Fitting a nanobody to a bacterial UPF0386 protein

An exposed protein strand offers hydrogen bonds only to a partner that lines up with it closely, while a helix rich in arginine calls for attention to both charge and shape. This site on the bacterial UPF0386 protein Q644_13560 posed both problems side by side. All structures and binding effects described here were predicted by a model, and none was measured in an experiment.

Target sequence: MVHHPRRLMLVMVSIQALTTMNISRMEQRVLHVLAQGGYIRHLREDGRICDIECYTREGYLLSDCTMAIFQQLRRKRLIESRMGSPYRISLKGRENVRAQANNR

Starting nanobody: DVQLVESGGGLVQPGGSLRLSCAASGFTSSLKIMGWFRQAPGKEREFIGAINIEFGSLFYAVSEWGRFTISRDNSKNTLYLQMNSLRPEDTAVYYCAAKESSDSLLARSFQYWGQGTLVTVSS

Predicted structure:
């Protein structure tokens, strides 16, 4: 039984595509900032997160880090917070940034 | 070798708007970050904002968030700074800057600087 080269290439592409499709381009931009020492501050109103801001390690604001992007990163456990501190990249997040270095 | 030339500075009244341009020429394909700084008389050079050229990520100083917008025309290697709701304290020389790495946004990490363009906000 001979494996057609095209079948092997399709399997490799499909595996990589599934991995990359779980992290959007906007999510990757945020993760890259966090991997370099950035953080996401959250603003609370009556115990609920009502706004967020993503900062570089220098304290500069990354634009277009929306609540929607933040919630997706949190749902995927790519970011974490301890006792209400700013969110930072998780171990899982670091592994996904390294696994997709060329998808910046 | 990269050259940066700012333009668009001038006199504007408080509450007004102004759009600055920065034309980049030379070996621009190696650039990773372009940004804007300003320096008022007697003050240190201050970060305004920057763009990561490869991915389009936009970064801003917190104090200027909401009033200033950075954009880039990829076809012309031109960076823009749209400034709205201008105040007298925005009076400064505005500098375009660029660098070949994306690891820092601190002023000392930027390799290339324009000559600056003066913005005066006064009635």
């Amino acid at each position: 039984m001979v494996h057609h080269p095209r079948r092997l290439m399709l399997v490799m592409v499909s595996i990589q595509a599934l991995t990359t499709m779980n992290i959007s381009r906007m999510e990757q931009r945020v993760l890259h900032v966090l991997a370099q020492g950035g953080y996401i501050r959250h603003l609370r109103e009556d115990g609920r997160i009502c706004d967020i801001e993503c900062y570089t390690r220098e304290g500069y604001l990354l634009s277009d880090c929306t609540m929607a992007i933040f919630q997706q990163l949190r749902r995927k456990r790519l970011i974490e917070s301890r006792m209400g501190s700013p969110y930072r990249i998780s171990l899982k997040g670091r592994e996904n940034v390294r696994a997709q270095a060329n998808n910046r | 070798d990269v050259q940066l030339v700012e333009s668009g500075g001038g006199l504007v009244q408080p509450g007004g708007s102004l759009r600055l341009s920065c034309a980049a020429s030379g070996f621009t394909s190696s650039l990773k970050i372009m940004g804007w700084f300003r320096q008022a008389p007697g003050k240190e050079r201050e970060f305004i904002g920057a763009i990561n050229i490869e991915f389009g990520s936009l970064f801003y100083a917190v104090s200027e968030w909401g009033r200033f917008t950075i954009s880039r025309d990829n076809s012309k290697n031109t960076l823009y700074l749209q400034m709205n709701s201008l105040r007298p304290e925005d009076t400064a020389v505005y500098y375009c800057a660029a660098k070949e790495s994306s690891d820092s946004l601190l002023a000392r990490s930027f390799q290339y600087w324009g000559q600056g363009t003066l913005v005066t906000v006064s009635s």

Residues are numbered sequentially along each chain, without an antibody numbering scheme. At the start, the binder's Leu58 and Tyr60 paired backbones with the target's Ser63 and Leu61. The binder's CDR2 loop also reached the helix, while CDR3 met the turn at target Arg57 and Glu58. Each step was made on, and compared with, the best design so far, called the reference.

Step 1, Leu58Pro + Phe59Val in CDR2, was predicted to bind far worse. Leu58 had hydrogen bonded to target Ser63, and Phe59 had rested against target Val33, Thr56 and Leu62, but the variant could not be placed reliably. Proline lacks the amide hydrogen used in backbone pairing, and valine fills much less space than phenylalanine, so either could have been responsible.

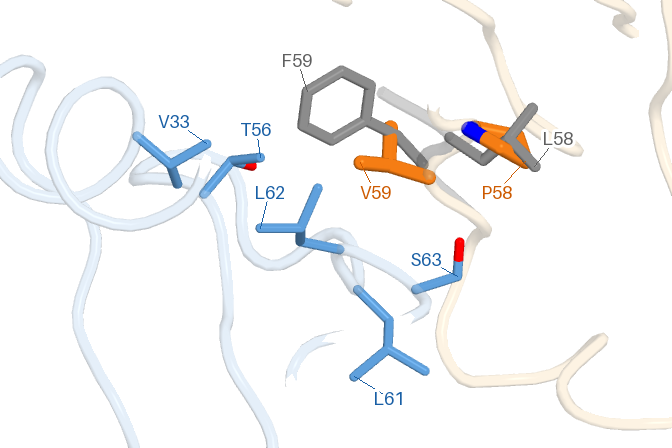
Leu58Pro + Phe59Val overlaid on the reference pose near target Val33, Thr56, Leu62 and Ser63, with old side chains gray, new ones orange and target residues blue. These views use one predicted model apiece and draw its polar contacts as dashes; the text goes by what most predictions agree on, which may be fewer bonds.

In step 2, Ser57Leu + Asp103Trp sharply weakened predicted binding. Ser57 in CDR2 had grazed target Arg29 and Leu62, while Asp103 in CDR3 had made a backbone hydrogen bond to target Arg57. No dependable pose emerged, perhaps because one or both larger side chains crowded the interface.

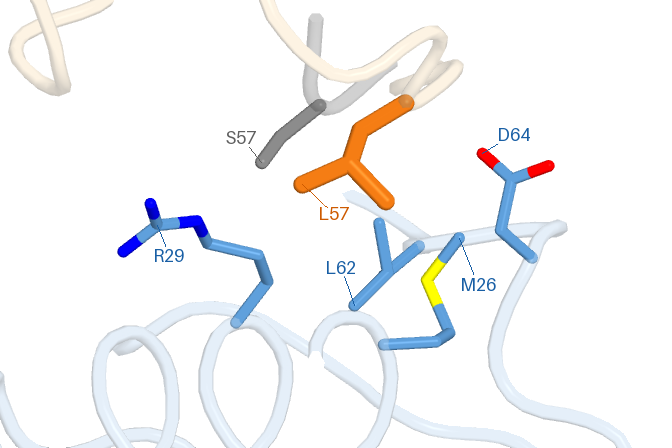
Ser57Leu beside target Met26, Arg29, Leu62 and Asp64.

Step 3 introduced Glu54Lys + Phe55Thr in CDR2, and the model found binding much less likely. Glu54 had lain near target Arg25 and Arg104, and Phe55 had leaned on that same Arg104 and made a backbone hydrogen bond to target Arg29. The new pose was uncertain, but repulsion between lysine and the arginines, or lost packing, could explain the result.

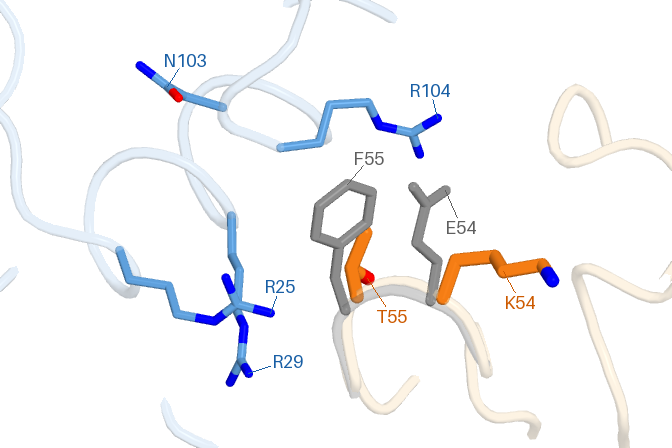
Glu54Lys + Phe55Thr overlaid on the reference pose near target Arg25, Arg29 and Arg104.

With Asn52Gln + Phe59Trp, step 4 was predicted to bind worse. Asn52 in CDR2 had no lasting target contact, whereas Phe59 sat between the target's helix and strands. Tryptophan may have been too bulky there, although the variant had no trustworthy pose to show it.

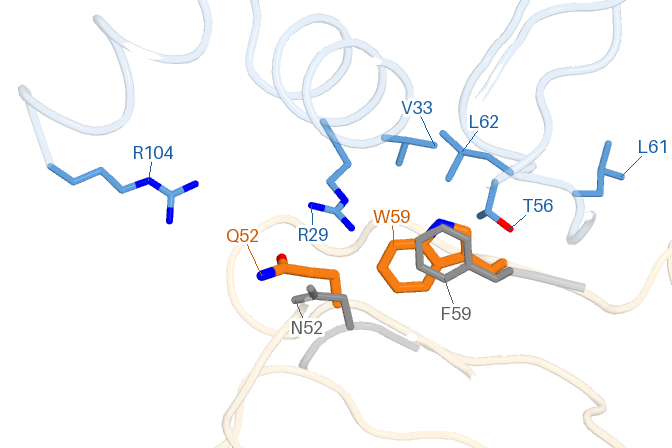
Asn52Gln + Phe59Trp with target Arg29, Val33, Thr56 and Leu62.

Step 5, Phe55Leu + Ser102Thr, was predicted to bind far better and became the reference. Leu55 traded packing on target Arg104 for His32, kept the backbone hydrogen bond to Arg29 and added one to Arg25. In CDR3, Ser102 had only brushed target Gln36, but Thr102 bonded to it through both backbone and side chain and also lay against His32. Binder Ser57 settled against target Arg29 as well. Both loops seemed to fit the helix more closely, though neither mutation was tested alone.

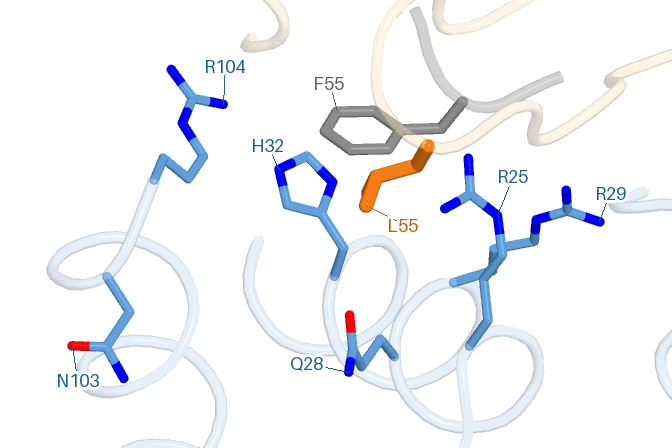
Phe55Leu among target Arg25, Gln28, Arg29, His32 and Arg104.

Phe59Trp + Leu105Ile, in step 6, made binding far less likely by the model. Leu105 in CDR3 had packed against target Tyr60 and made a backbone hydrogen bond to target Glu58. The variant found no clear placement. A second setback with tryptophan suggested limited room at position 59, though isoleucine's branching near the backbone may also have disturbed CDR3.

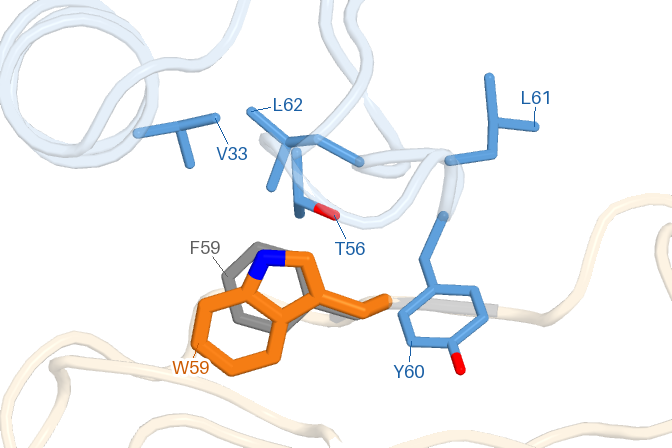
Phe59Trp overlaid on the reference pose near target Val33, Thr56 and Leu62.

Step 7 combined Asn52Glu + Phe59Ile, and predicted binding fell steeply. Asn52 had been just touching target His32, with Phe59 still in its largely nonpolar patch. With no reliable pose, the effect of a new charge could not be separated from that of losing the ring.

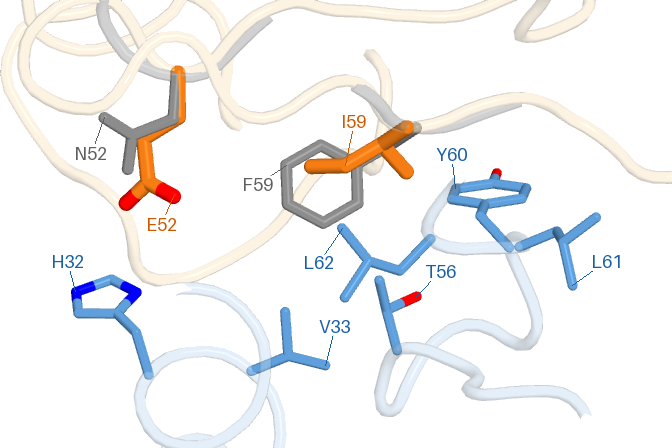
Asn52Glu + Phe59Ile overlaid on the reference pose near target His32, Val33, Thr56 and Leu62.

In step 8, Lys32Arg + Lys99Ala left predicted binding about the same. These positions, in CDR1 and CDR3 respectively, made no steady target contact before or after, which probably explained the indifference. Neither mutation was kept.

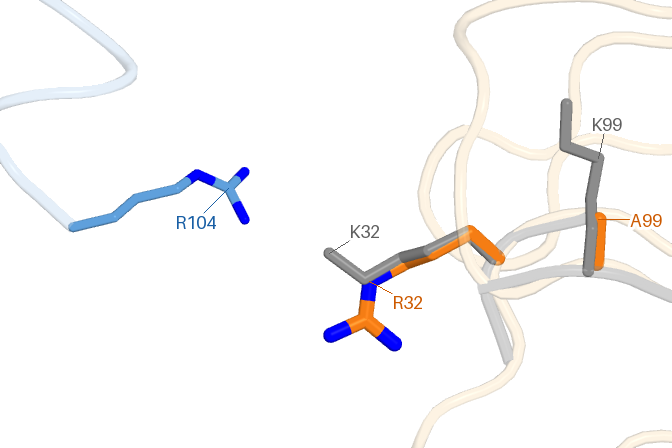
Lys32Arg + Lys99Ala with target Arg104.

Step 9, Thr102Asp + Arg108Glu in CDR3, was predicted to strengthen binding and became the new reference. Asp102 replaced threonine's packing on target His32 with a hydrogen bond, and kept only the backbone bond to target Gln36. Position 108 had no persistent contact in either form. Both mutations made the binder more negative, which may have suited this arginine-rich site.

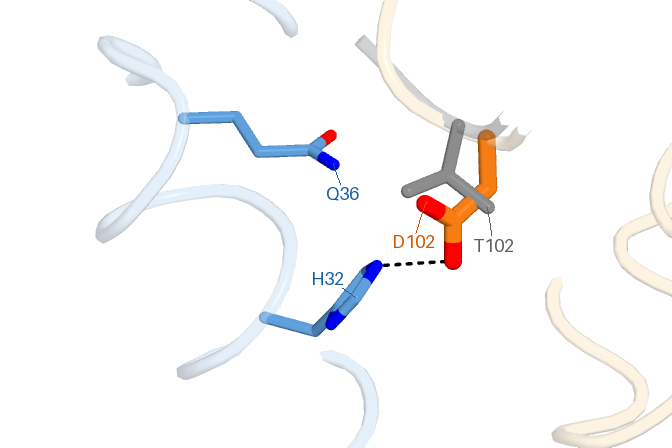
Thr102Asp beside target His32 and Gln36.

For step 10, Ser57Glu + Asp102Asn, the model predicted far worse binding. Where serine had made only light contact, Glu57 pressed against target Arg29, His32 and Leu62 and hydrogen bonded to the histidine. Asn102 lost aspartate's bond to that histidine, keeping the backbone bond to target Gln36. The added contacts may have reflected crowding, or failed to make up for the lost aspartate.

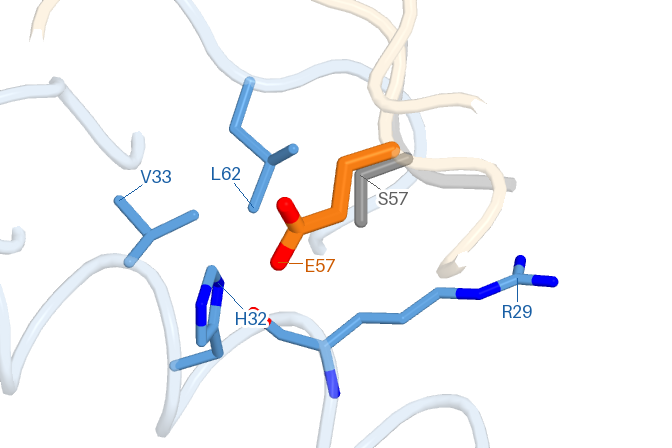
Ser57Glu among target Arg29, His32, Val33 and Leu62.

Ser109Ala + Phe110Tyr, in step 11, made little difference to predicted binding and was not retained. Both CDR3 positions stayed clear of the target. Elsewhere, binder Leu105 gained packing on target Glu58 and binder Asp103 lost its backbone bond to target Arg57, shifts that were either minor or offsetting.

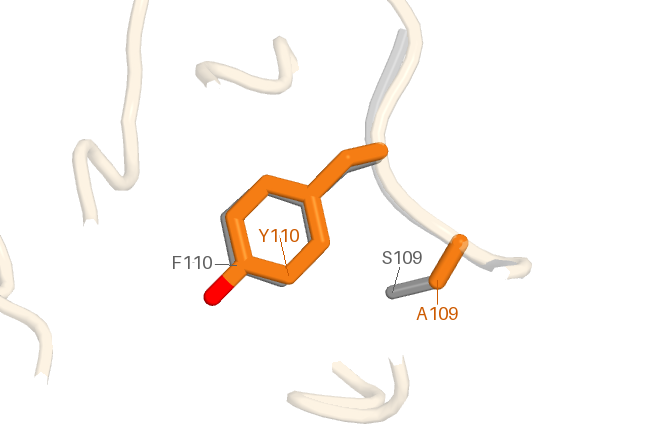
Ser109Ala + Phe110Tyr, with no target residue close enough to draw.

Step 12 brought Ser57Glu + Leu105Gln, which was much less likely to bind, by the model. No convincing pose remained. Glutamate again enlarged the small residue beside target Arg29 and Leu62, while glutamine put a polar amide where leucine had covered target Tyr60. Either could have spoiled the fit.

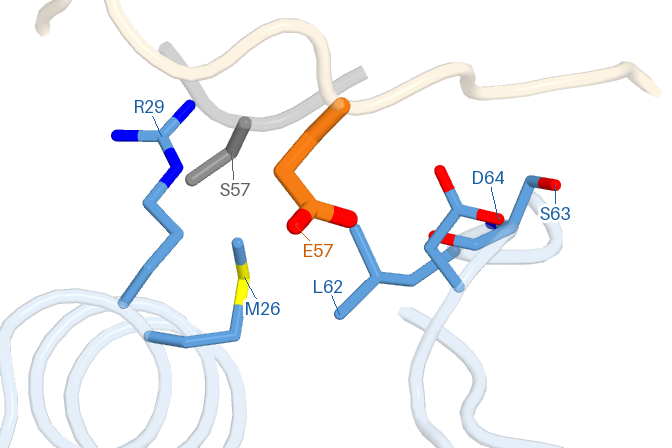
Ser57Glu near target Met26, Arg29, Leu62, Ser63 and Asp64.

In step 13, Glu54Asp + Leu58Tyr was predicted to bind about as well as the reference, which stayed in place. The shorter Asp54 kept a backbone hydrogen bond to target Arg25 but lost the salt bridge that Glu54 had by now formed with target Arg104. Tyr58 preserved the backbone pairing with target Ser63 and added another bond to it, suggesting that position 58 worked mainly through its backbone.

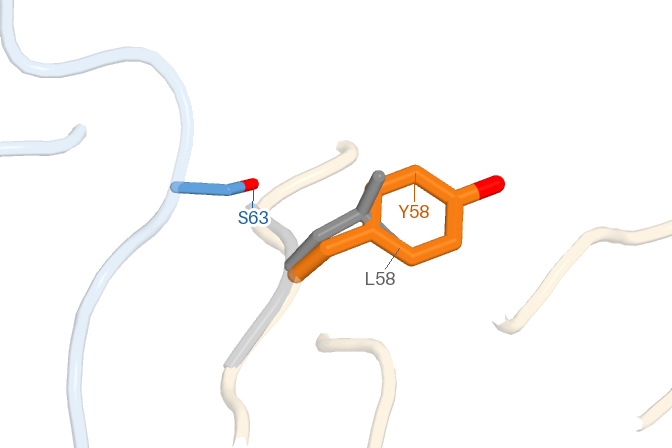
Leu58Tyr beside target Ser63.

Step 14, Ser57Tyr + Ser104His, greatly weakened predicted binding. Ser57 had skimmed target Arg29 and Leu62, and Ser104 in CDR3 had skimmed target Arg57 and Glu58. The variant's placement was unresolved. Leucine, glutamate and tyrosine at position 57 had all accompanied large losses, which pointed to a tight space, although each came with a second mutation.

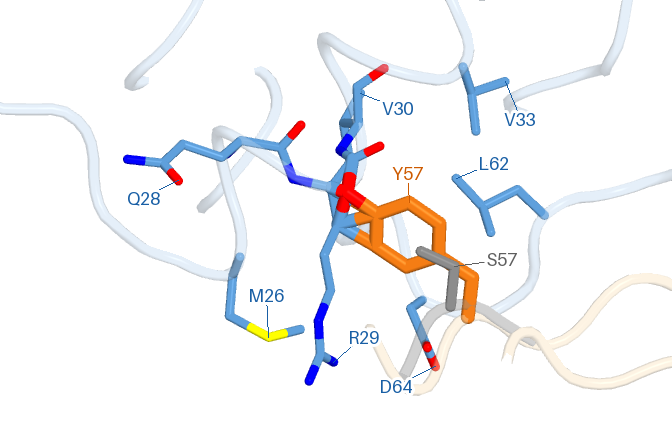
Ser57Tyr among target Met26, Arg29, Val30, Val33 and Leu62.

With Glu54Arg + Leu55Ile in step 15, the nanobody was predicted to bind worse. Arg54 lost both the salt bridge to target Arg104 and the backbone bond to target Arg25. Ile55 still met target Arg29 and His32 but also let go of Arg25. Since the salt bridge had seemed dispensable in step 13, charge repulsion or the lost backbone bonds were likelier causes.

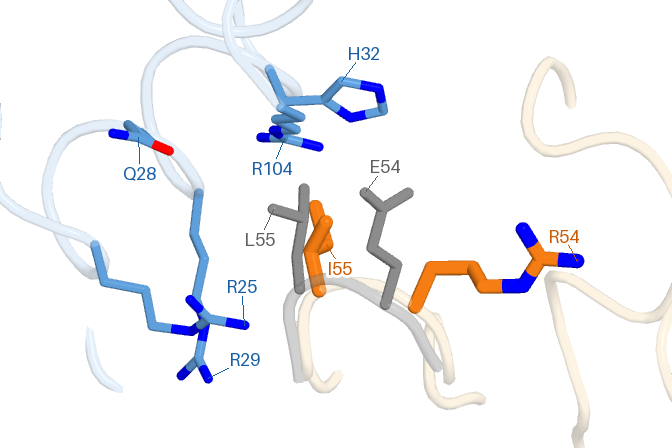
Glu54Arg + Leu55Ile near target Arg25, Arg29, His32 and Arg104.

Step 16 made Leu55Trp + Leu105His, and modelled binding was far weaker. Trp55 spread over target Gln28, Arg29 and His32 but gave up the backbone bond to Arg25. His105 kept leucine's contacts, although neighboring Leu106 came away from target Glu58. The new rings may have nudged both loops out of position.

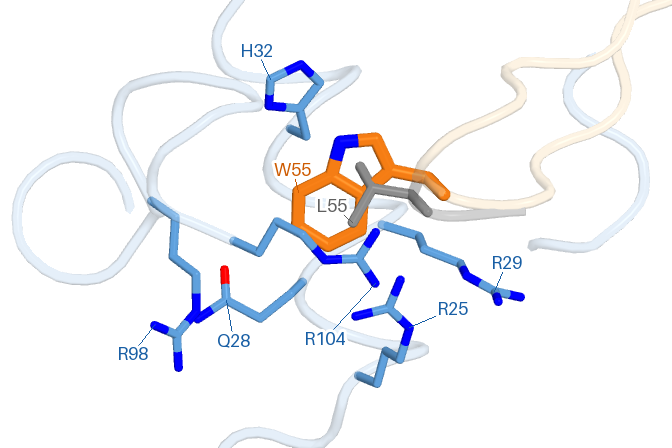
Leu55Trp with target Arg25, Gln28, Arg29 and His32.

In step 17, Asn52Gln + Phe59Ile left predicted binding essentially unchanged and was not carried forward. Gln52 grazed target His32 as asparagine had. Ile59 held on to target Thr56 and Leu62 and exchanged Val33 for target Tyr60. Binder Leu55 gained packing on target Gln28 and Arg29, and binder Leu105 on target Glu58. A ring at position 59 thus appeared optional, casting suspicion on Asn52Glu in step 7, though the reference had since changed.

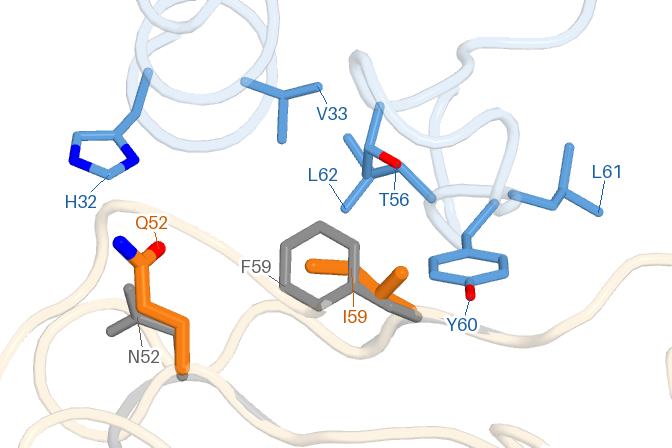
Asn52Gln + Phe59Ile near target His32, Val33, Thr56, Tyr60 and Leu62.

Asp102Gly + Ser104Thr, in step 18, made binding less likely by the model. Gly102 lost the bonds to target His32 and Gln36, and Thr104 only brushed target Glu58. Binder Asp103 left target Arg57 to take up aspartate's former partners, apparently an incomplete substitute. Glycine may also have loosened the loop.

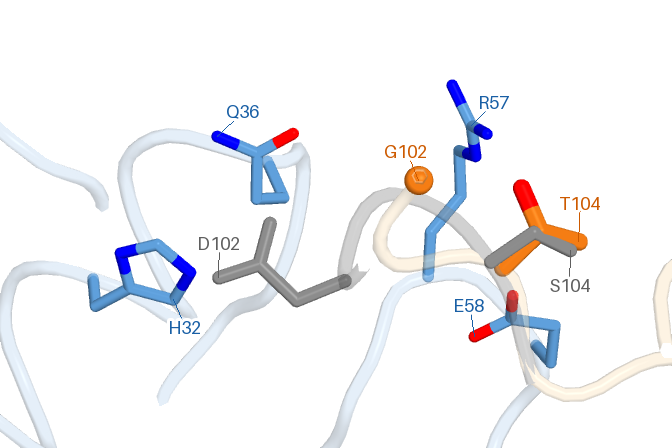
Asp102Gly + Ser104Thr with target His32, Gln36, Arg57 and Glu58.

Step 19, Glu100Gly + Ser101Thr, had no appreciable effect on predicted binding, and the reference stood. Neither CDR3 position engaged the target steadily, with the old side chains or the new.

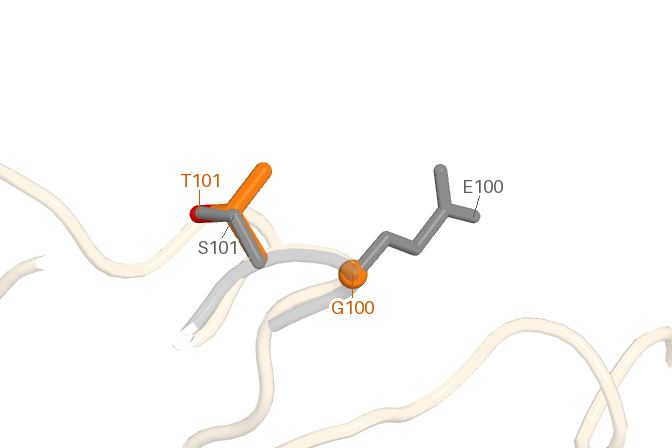
Glu100Gly + Ser101Thr, with no target residue near enough to show.

The best design overall came from step 9. It differed from the start by Phe55Leu + Ser102Asp + Arg108Glu and was predicted to bind far better, with a confidently modelled interface.

Final nanobody: DVQLVESGGGLVQPGGSLRLSCAASGFTSSLKIMGWFRQAPGKEREFIGAINIELGSLFYAVSEWGRFTISRDNSKNTLYLQMNSLRPEDTAVYYCAAKESDDSLLAESFQYWGQGTLVTVSS

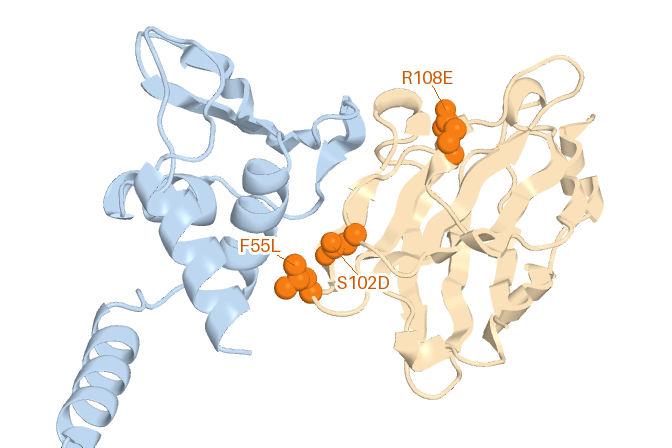
The final complex, with the target pale blue, the binder pale orange and side chains that differ from the start as orange spheres.

Along the target's strands, the predictions favored backbone pairing through binder positions 58 and 60, and a moderately sized hydrophobic residue at 59, either phenylalanine or, in one setting, isoleucine. Framework Phe47, Val62 and Trp65, never varied, supplied surrounding packing, as did Leu105 and Leu106 in CDR3. Against the helix, the model favored an acidic residue at binder position 54, leucine at 55, a small serine at 57 and an aspartate at 102 that could hydrogen bond to target His32.

Because mutations came in pairs, the cautions remained tentative. The predictions argued against positive charge at binder position 54, bulk at 57, proline at 58, tryptophan at 55 or 59, glutamate at 52, glycine or asparagine at 102, and replacing Leu105. They generally favored designs that preserved the backbone hydrogen bonds over those that simply brought larger side chains to the target.